# A minibinder on the surface of DnaJ

The surface this binder covers joins a helical patch of aromatic, aliphatic and charged side chains, polar loops, and strands bearing aromatic rings. It belongs to the molecular chaperone DnaJ from an unclassified Sphingopyxis.

Target sequence: MTDLQFTDRYAALGMAPPDPATMCHGQCEGTGVYPIHKDDGSLTEAERAAWEAAEKAAPDEDGWHFIKCADCNGTGKSAAAHG

Starting binder, 88 residues: SKLSKSEKRFLKNVIRALEKDPNAVNEIVRTMSLEHLKLFAGSSPKSKFFVAMVLRRQANPKARLSKTHKYFAVHFMKKVAREILAAQ

Predicted starting complex, target first:
């Protein structure tokens, strides 16, 4: 019941609704990517490099880029140990 | 596009609250209506991530915003609110 309400709200907002049972609960909020900022002092070396590559390819005036979520490998869905 | 009085007041209040105290974003995200959330919706990755973040926090009040997600939300809400109000 609650899961159906949340799915309908995504669709009402013009988004593809995720499956709440399988969506990634990591930093990506189920989208497969998450934002990092140029001034974030806690970025890993890999995050910094990804930020720099994205900025070189398409600068963002406010310093934000989205990088692939490692928890779901960019899929937006939890890694399932399903055989 | 024509904003309702409720929408205008909400956007002005968001800007004022977040300029005064960025931590006000936590309550705004938890409590904003679907009608007001639609003002931030769109096809961009920033819009899609913001909406997903808000919906997840409203579905589970114990799911807290990380420092980076708070900073993103504050930035995005202020920028979009200012853009919408300027277009009026």
């Amino acid at each position: 019941m609650t899961d159906l309400q949340f799915t309908d709200r995504y669709a009402a907002l013009g988004m593809a609704p995720p499956d709440p049972a399988t969506m990634c609960h990591g930093q990506c909020e189920g989208t497969g990517v998450y934002p990092i900022h140029k001034d974030d002092g806690s970025l890993t070396e890999a995050e910094r490099a990804a930020w720099e590559a994205a900025e070189k390819a398409a600068p963002d005036e406010d310093g934000w880029h989205f990088i692939k979520c490692a928890d779901c490998n960019g899929t937006g869905k939890s890694a399932a140990a399903h055989g | 596009s024509k904003l309702s009085k409720s929408e205008k007041r909400f956007l002005k209040n968001v800007i004022r609250a977040l300029e005064k105290d960025p931590n006000a974003v936590n309550e705004i995200v938890r409590t904003m209506s679907l009608e007001h959330l639609k003002l931030f919706a769109g096809s961009s990755p920033k819009s899609k991530f913001f909406v997903a973040m808000v919906l997840r926090r409203q579905a589970n009040p114990k799911a807290r915003l990380s420092k980076t997600h708070k900073y993103f939300a504050v930035h995005f809400m202020k920028k979009v609110a200012r853009e919408i109000l300027a277009a009026q």

Structures and outcomes here come from computation, with no affinity measured. Each mutant is made from the baseline, the best binder so far, and compared with it. All mutations are in the binder.

## 1. H69N

H69N, in helix 5, is predicted to strengthen binding and becomes the baseline. Histidine hydrogen-bonds to target E29 and the Q27 backbone while pressing against both residues and P35. Asparagine keeps the hydrogen bonds without the packing, suggesting that a smaller side chain fits this loop more comfortably.

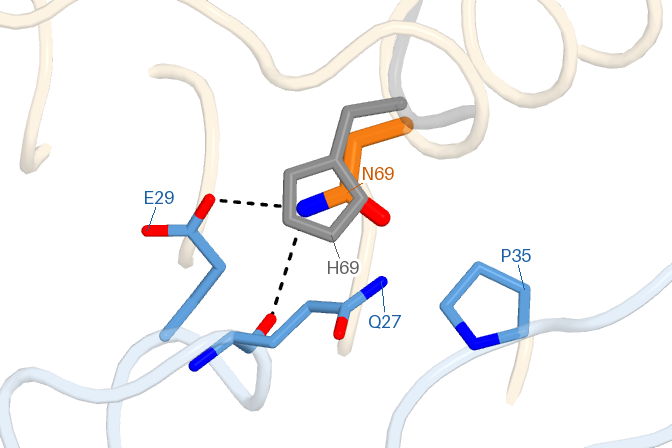
H69N beside target Q27, E29 and P35, with the old side chain gray, the new one orange and target residues blue. The close-ups each come from a single predicted structure, whose polar contacts are dashed; the discussion ignores those that don't recur across predictions.

## 2. Y71F

With Y71F, computed binding goes up, and the mutation is kept. The baseline's helix 5 tyrosine only grazes target W64, whereas phenylalanine lies against H37, D39, D40 and W64. Removing the hydroxyl may let the ring settle closer.

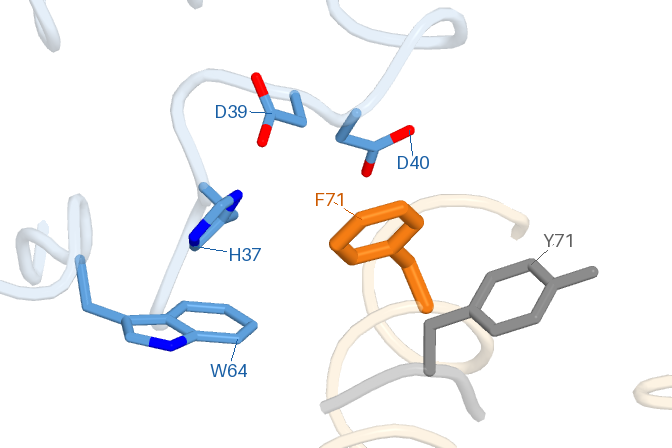
Y71F with target H37, D39, D40 and W64.

## 3. R56K+F72H

R56K+F72H underperforms severely in silico and is discarded. In helix 4, lysine turns arginine's marginal contacts into hydrogen bonds with target H25 and a salt bridge with E29. In helix 5, histidine meets target P35 and W64, as phenylalanine does. A more polar ring on that nonpolar patch is a plausible cost, but neither mutation is tested alone.

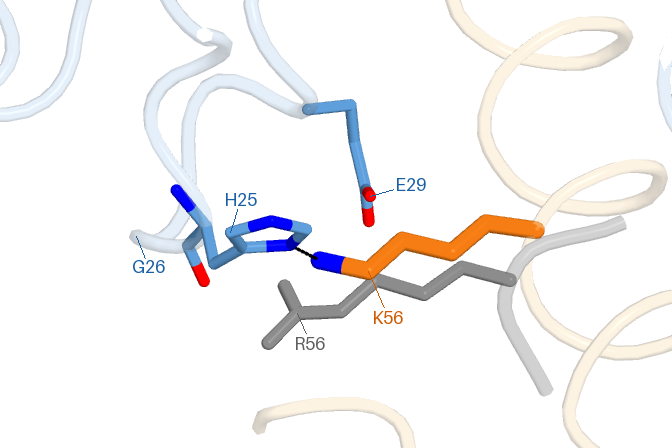
R56K with target H25, G26 and E29.

## 4. N13K

N13K leaves predicted binding about the same and is not kept. Neither asparagine nor lysine at this helix 1 position makes lasting contact with the target, so the added charge apparently finds no partner.

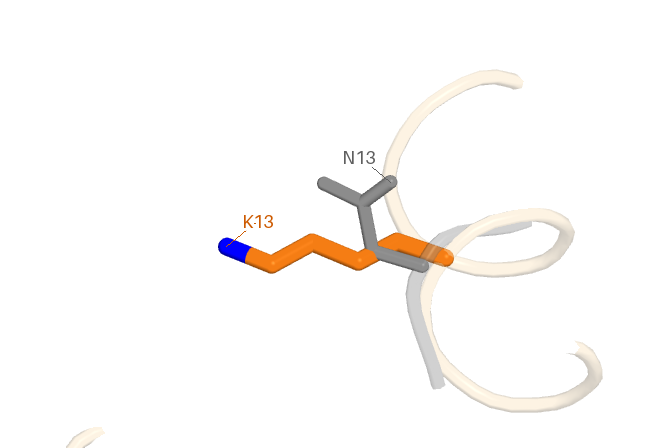
N13K, with no target residue near enough to draw.

## 5. K67R

K67R performs on a par with the baseline in silico and is set aside. Both long, positive side chains rest against target S42 from helix 5, and arginine's guanidinium adds no hydrogen bond or salt bridge.

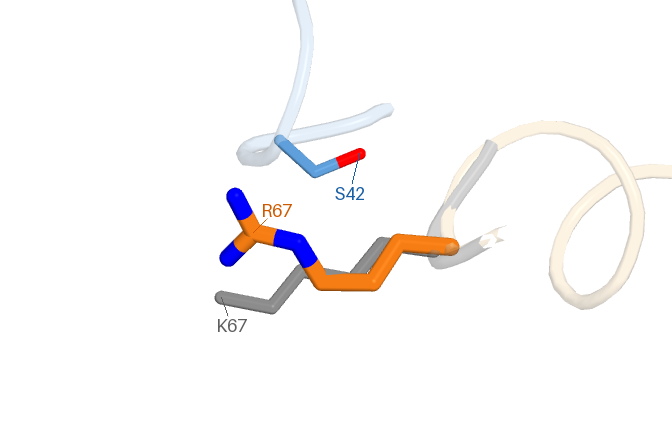
K67R beside target S42.

## 6. P45L+M53L

P45L+M53L outperforms the baseline in silico and replaces it. Both helix 4 positions keep their partners: binder residue 45 touches target F66, and binder residue 53 touches target E29. Nearby, binder R56 gains packing against target E29, and binder A59 against target F6. Leucine favors helices and may seat this one better, though the credit cannot be divided between the mutations.

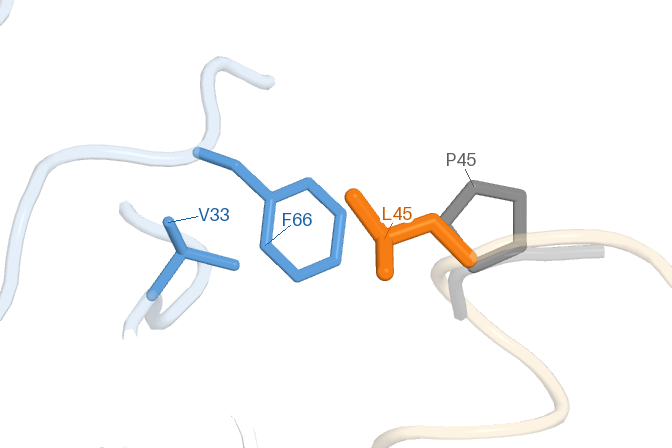
P45L with target V33 and F66.

## 7. L45I

Computed binding goes down with L45I, so leucine stays. Isoleucine holds target F66 and also reaches V33, while contacts elsewhere are both gained and lost. The contacts do not explain the decline; branching next to the backbone may suit this helical position less well.

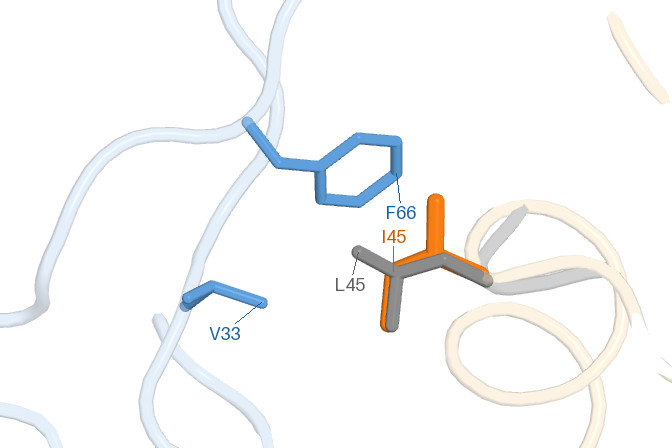
L45I with target V33 and F66.

## 8. L34F+A59K+A63K

L34F+A59K+A63K is predicted to strengthen binding, and all three mutations carry forward. In helix 3, leucine touches only target L13, while phenylalanine spans R9, A12 and L13. In helix 4, binder K59 keeps alanine's contact with target F6, reaches M1 and forms a salt bridge with D3. Binder K63, in a loop where alanine has no steady partner, hydrogen-bonds to the backbone of target H25. The lysines plausibly help by reaching polar groups beyond alanine's range, but this mutant isolates no single change.

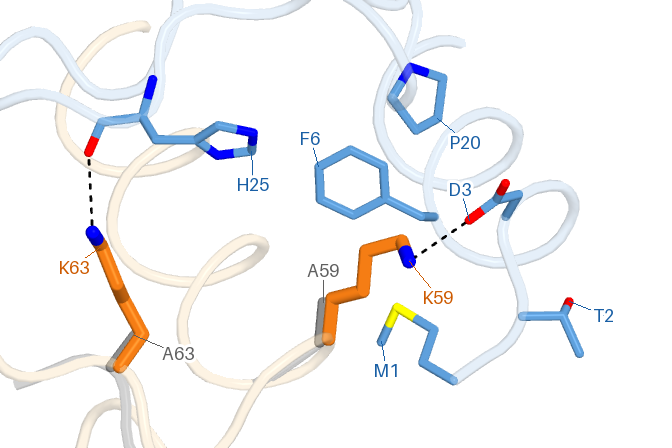
A59K and A63K with target residues including M1, D3, F6 and H25.

## 9. V51M

V51M makes little difference to computed binding and is dropped. Methionine touches target L13 and M15 from helix 4, just as valine does. The smaller hydrophobic side chain seems sufficient.

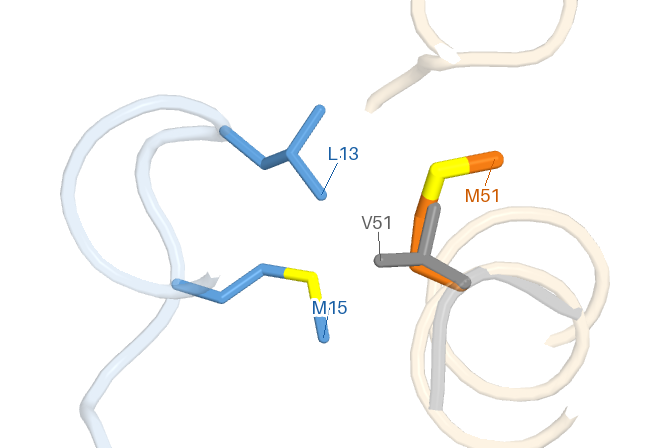
V51M with target L13 and M15.

## 10. F34E+L37S+L55N

F34E+L37S+L55N is predicted to weaken binding and is rejected. Glutamate loses phenylalanine's contacts with target A12 and L13 and sits near the like-charged D8. Serine, also in helix 3, trades leucine's faint touch on target L13 for a hydrogen bond to R9. In helix 4, asparagine stays against target F6 and Y10 but exchanges packing on R9 for a hydrogen bond. Charge repulsion and reduced cover of target L13 may outweigh the new polar bonds.

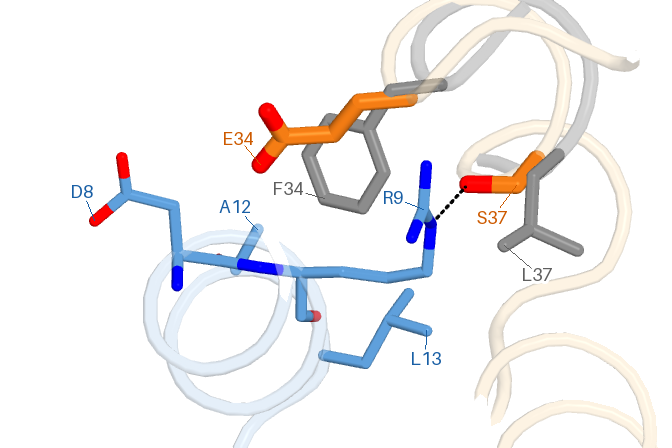
F34E and L37S with target D8, R9, A12 and L13.

## 11. R56H+F71N

Computed binding holds roughly steady with R56H+F71N, and the baseline stands. Histidine hydrogen-bonds to target H25 and E29 but lacks the salt bridge and backbone bonds that arginine now makes. Asparagine merely brushes target W64, giving up phenylalanine's broad contact. These losses do not explain the level outcome, though gains elsewhere, including a salt bridge from binder K46 to target D60, may compensate.

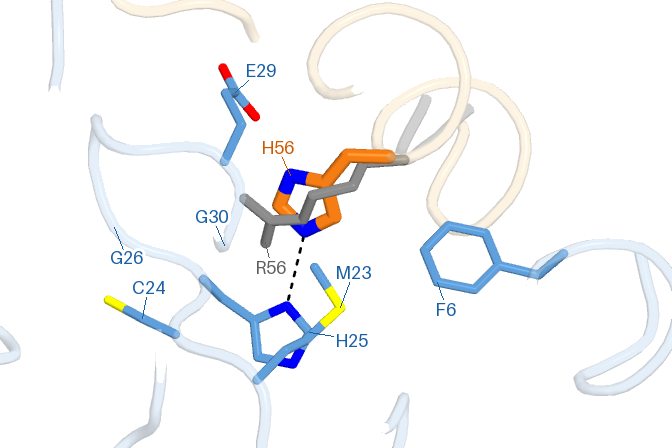
R56H with target residues including F6, M23, H25, G26 and E29.

## 12. N69G

N69G roughly matches the baseline in silico and is not adopted. Glycine loses asparagine's hydrogen bonds to target E29 and the Q27 backbone, while binder T68 gains one to target Q27. The earlier benefit of H69N may therefore owe more to removing histidine's bulk than to asparagine's bonds.

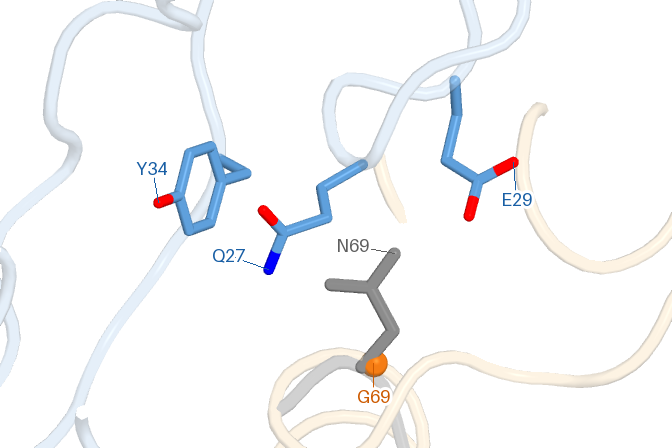
N69G with target Q27, E29 and Y34.

## 13. F34L+K48R

F34L+K48R has little effect on predicted binding, and neither mutation is kept. Leucine withdraws from target R9 and A12 but holds L13, which binder L37 now touches too. In helix 4, arginine lies against target M15 as lysine does. This hints that phenylalanine is not the main source of mutant 8's gain.

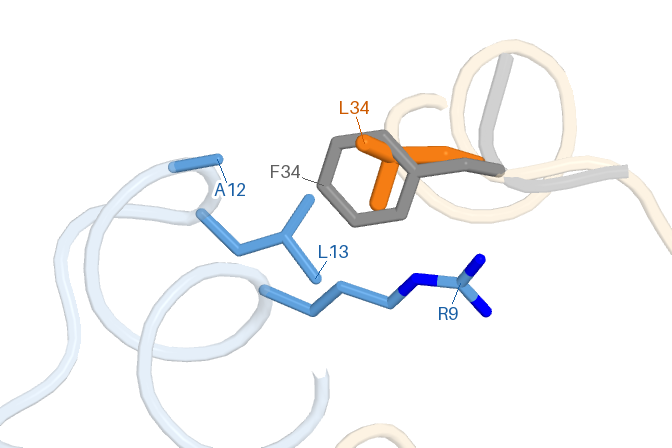
F34L with target R9, A12 and L13.

## 14. L55N

L55N alone leaves computed binding essentially unchanged, so leucine remains. Asparagine, similar in size, preserves the packing against target F6, R9 and Y10 and adds a hydrogen bond to R9. A neutral polar group is tolerated, which points to the other mutations, or the combination, as the trouble in mutant 10.

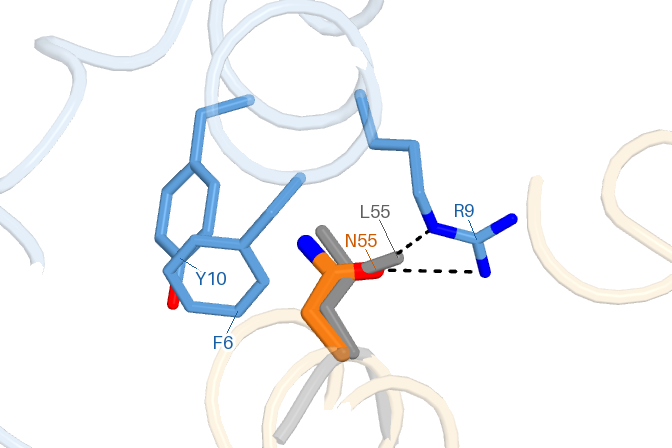
L55N with target F6, R9 and Y10.

## 15. A52I

A52I comes out about even in silico and is left behind. Alanine in helix 4 touches target Y10, whereas isoleucine meets M15 instead. The extra bulk appears to swap one nonpolar contact for another.

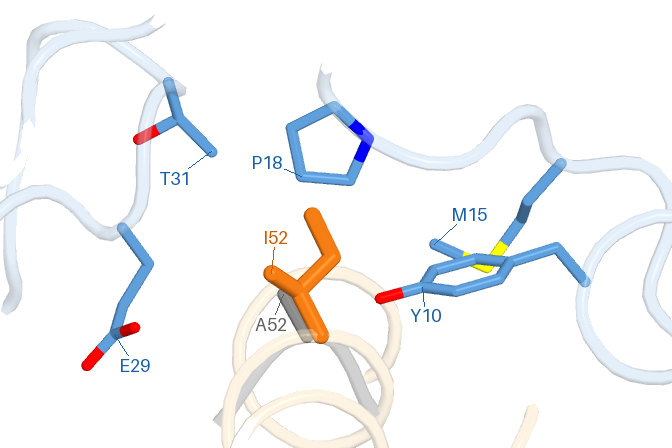
A52I with target Y10, M15, P18, E29 and T31.

## 16. L55E

With L55E, computed binding goes down sharply, and the baseline is retained. Glutamate forms a salt bridge with target R9 and still touches Y10, but loses leucine's contact with F6. Binder R56 also loses its hold on target F6 and the H25 backbone. Since asparagine is tolerated, the likely cost is partly burying a longer, charged side chain, which the salt bridge does not repay.

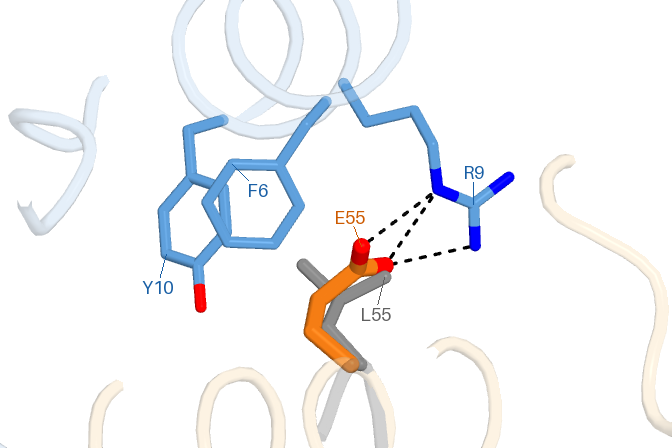
L55E with target F6, R9 and Y10.

## 17. F34S

F34S is predicted to bind about as well as the baseline and is not carried forward. Serine replaces the ring's packing against target R9, A12 and L13 with a hydrogen bond to R9, while binder L37 takes up contact with target L13. That backup, missing in mutant 10, may help make the ring dispensable.

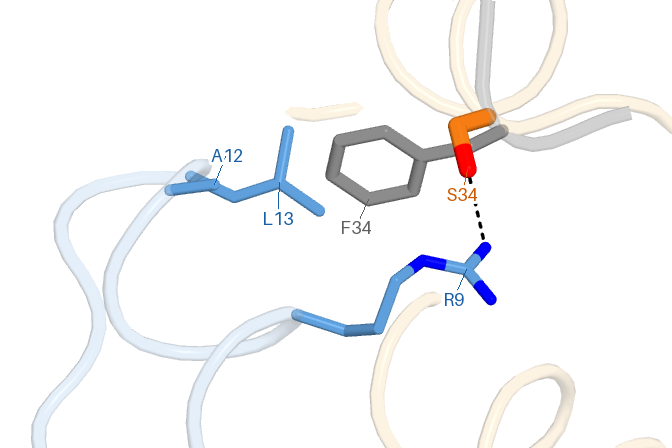
F34S with target R9, A12 and L13.

## The final design

The best design is mutant 8, which carries L34F+P45L+M53L+A59K+A63K+H69N+Y71F and far outperforms the starting binder in silico. Its interface is predicted with confidence.

Final sequence: SKLSKSEKRFLKNVIRALEKDPNAVNEIVRTMSFEHLKLFAGSSLKSKFFVALVLRRQKNPKKRLSKTNKFFAVHFMKKVAREILAAQ

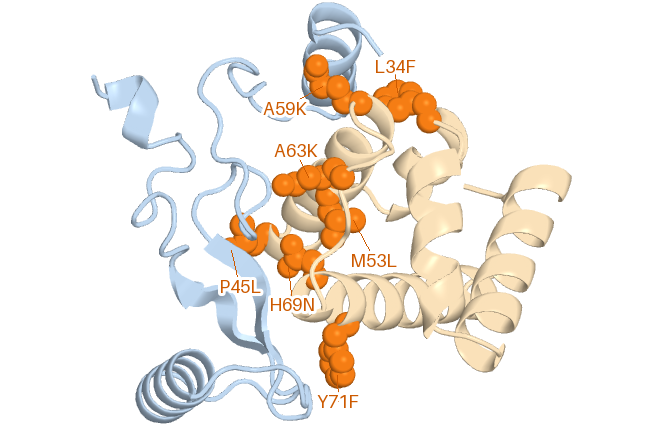
The final complex, with the target pale blue, the binder pale orange and side chains that differ from the start as orange spheres.

## What this target wants from a binder

The predictions favor nonpolar cover of the target's strands by helices 4 and 5. Binder L45 and F49 meet target F66, and binder F71 and F72 meet target W64. At binder position 45, leucine is preferred to isoleucine, and it improves the design together with L53. At binder position 71, phenylalanine is preferred to tyrosine, although the ring may not be essential.

Along the polar stretches, they favor long, positive side chains: binder R56 and R57 at target E29, binder K59 at target D3, and binder K63 at the backbone of target H25. Binder position 69 does better with asparagine or glycine than with histidine.

Against the target's helical patch, binder positions 34 and 55 each accept hydrophobic or neutral polar residues. The predictions argue strongly against glutamate at binder position 55, despite its salt bridge, and against R56K+F72H. They also disfavor F34E+L37S+L55N, which brings an acid near target D8 while stripping nonpolar contacts from target L13.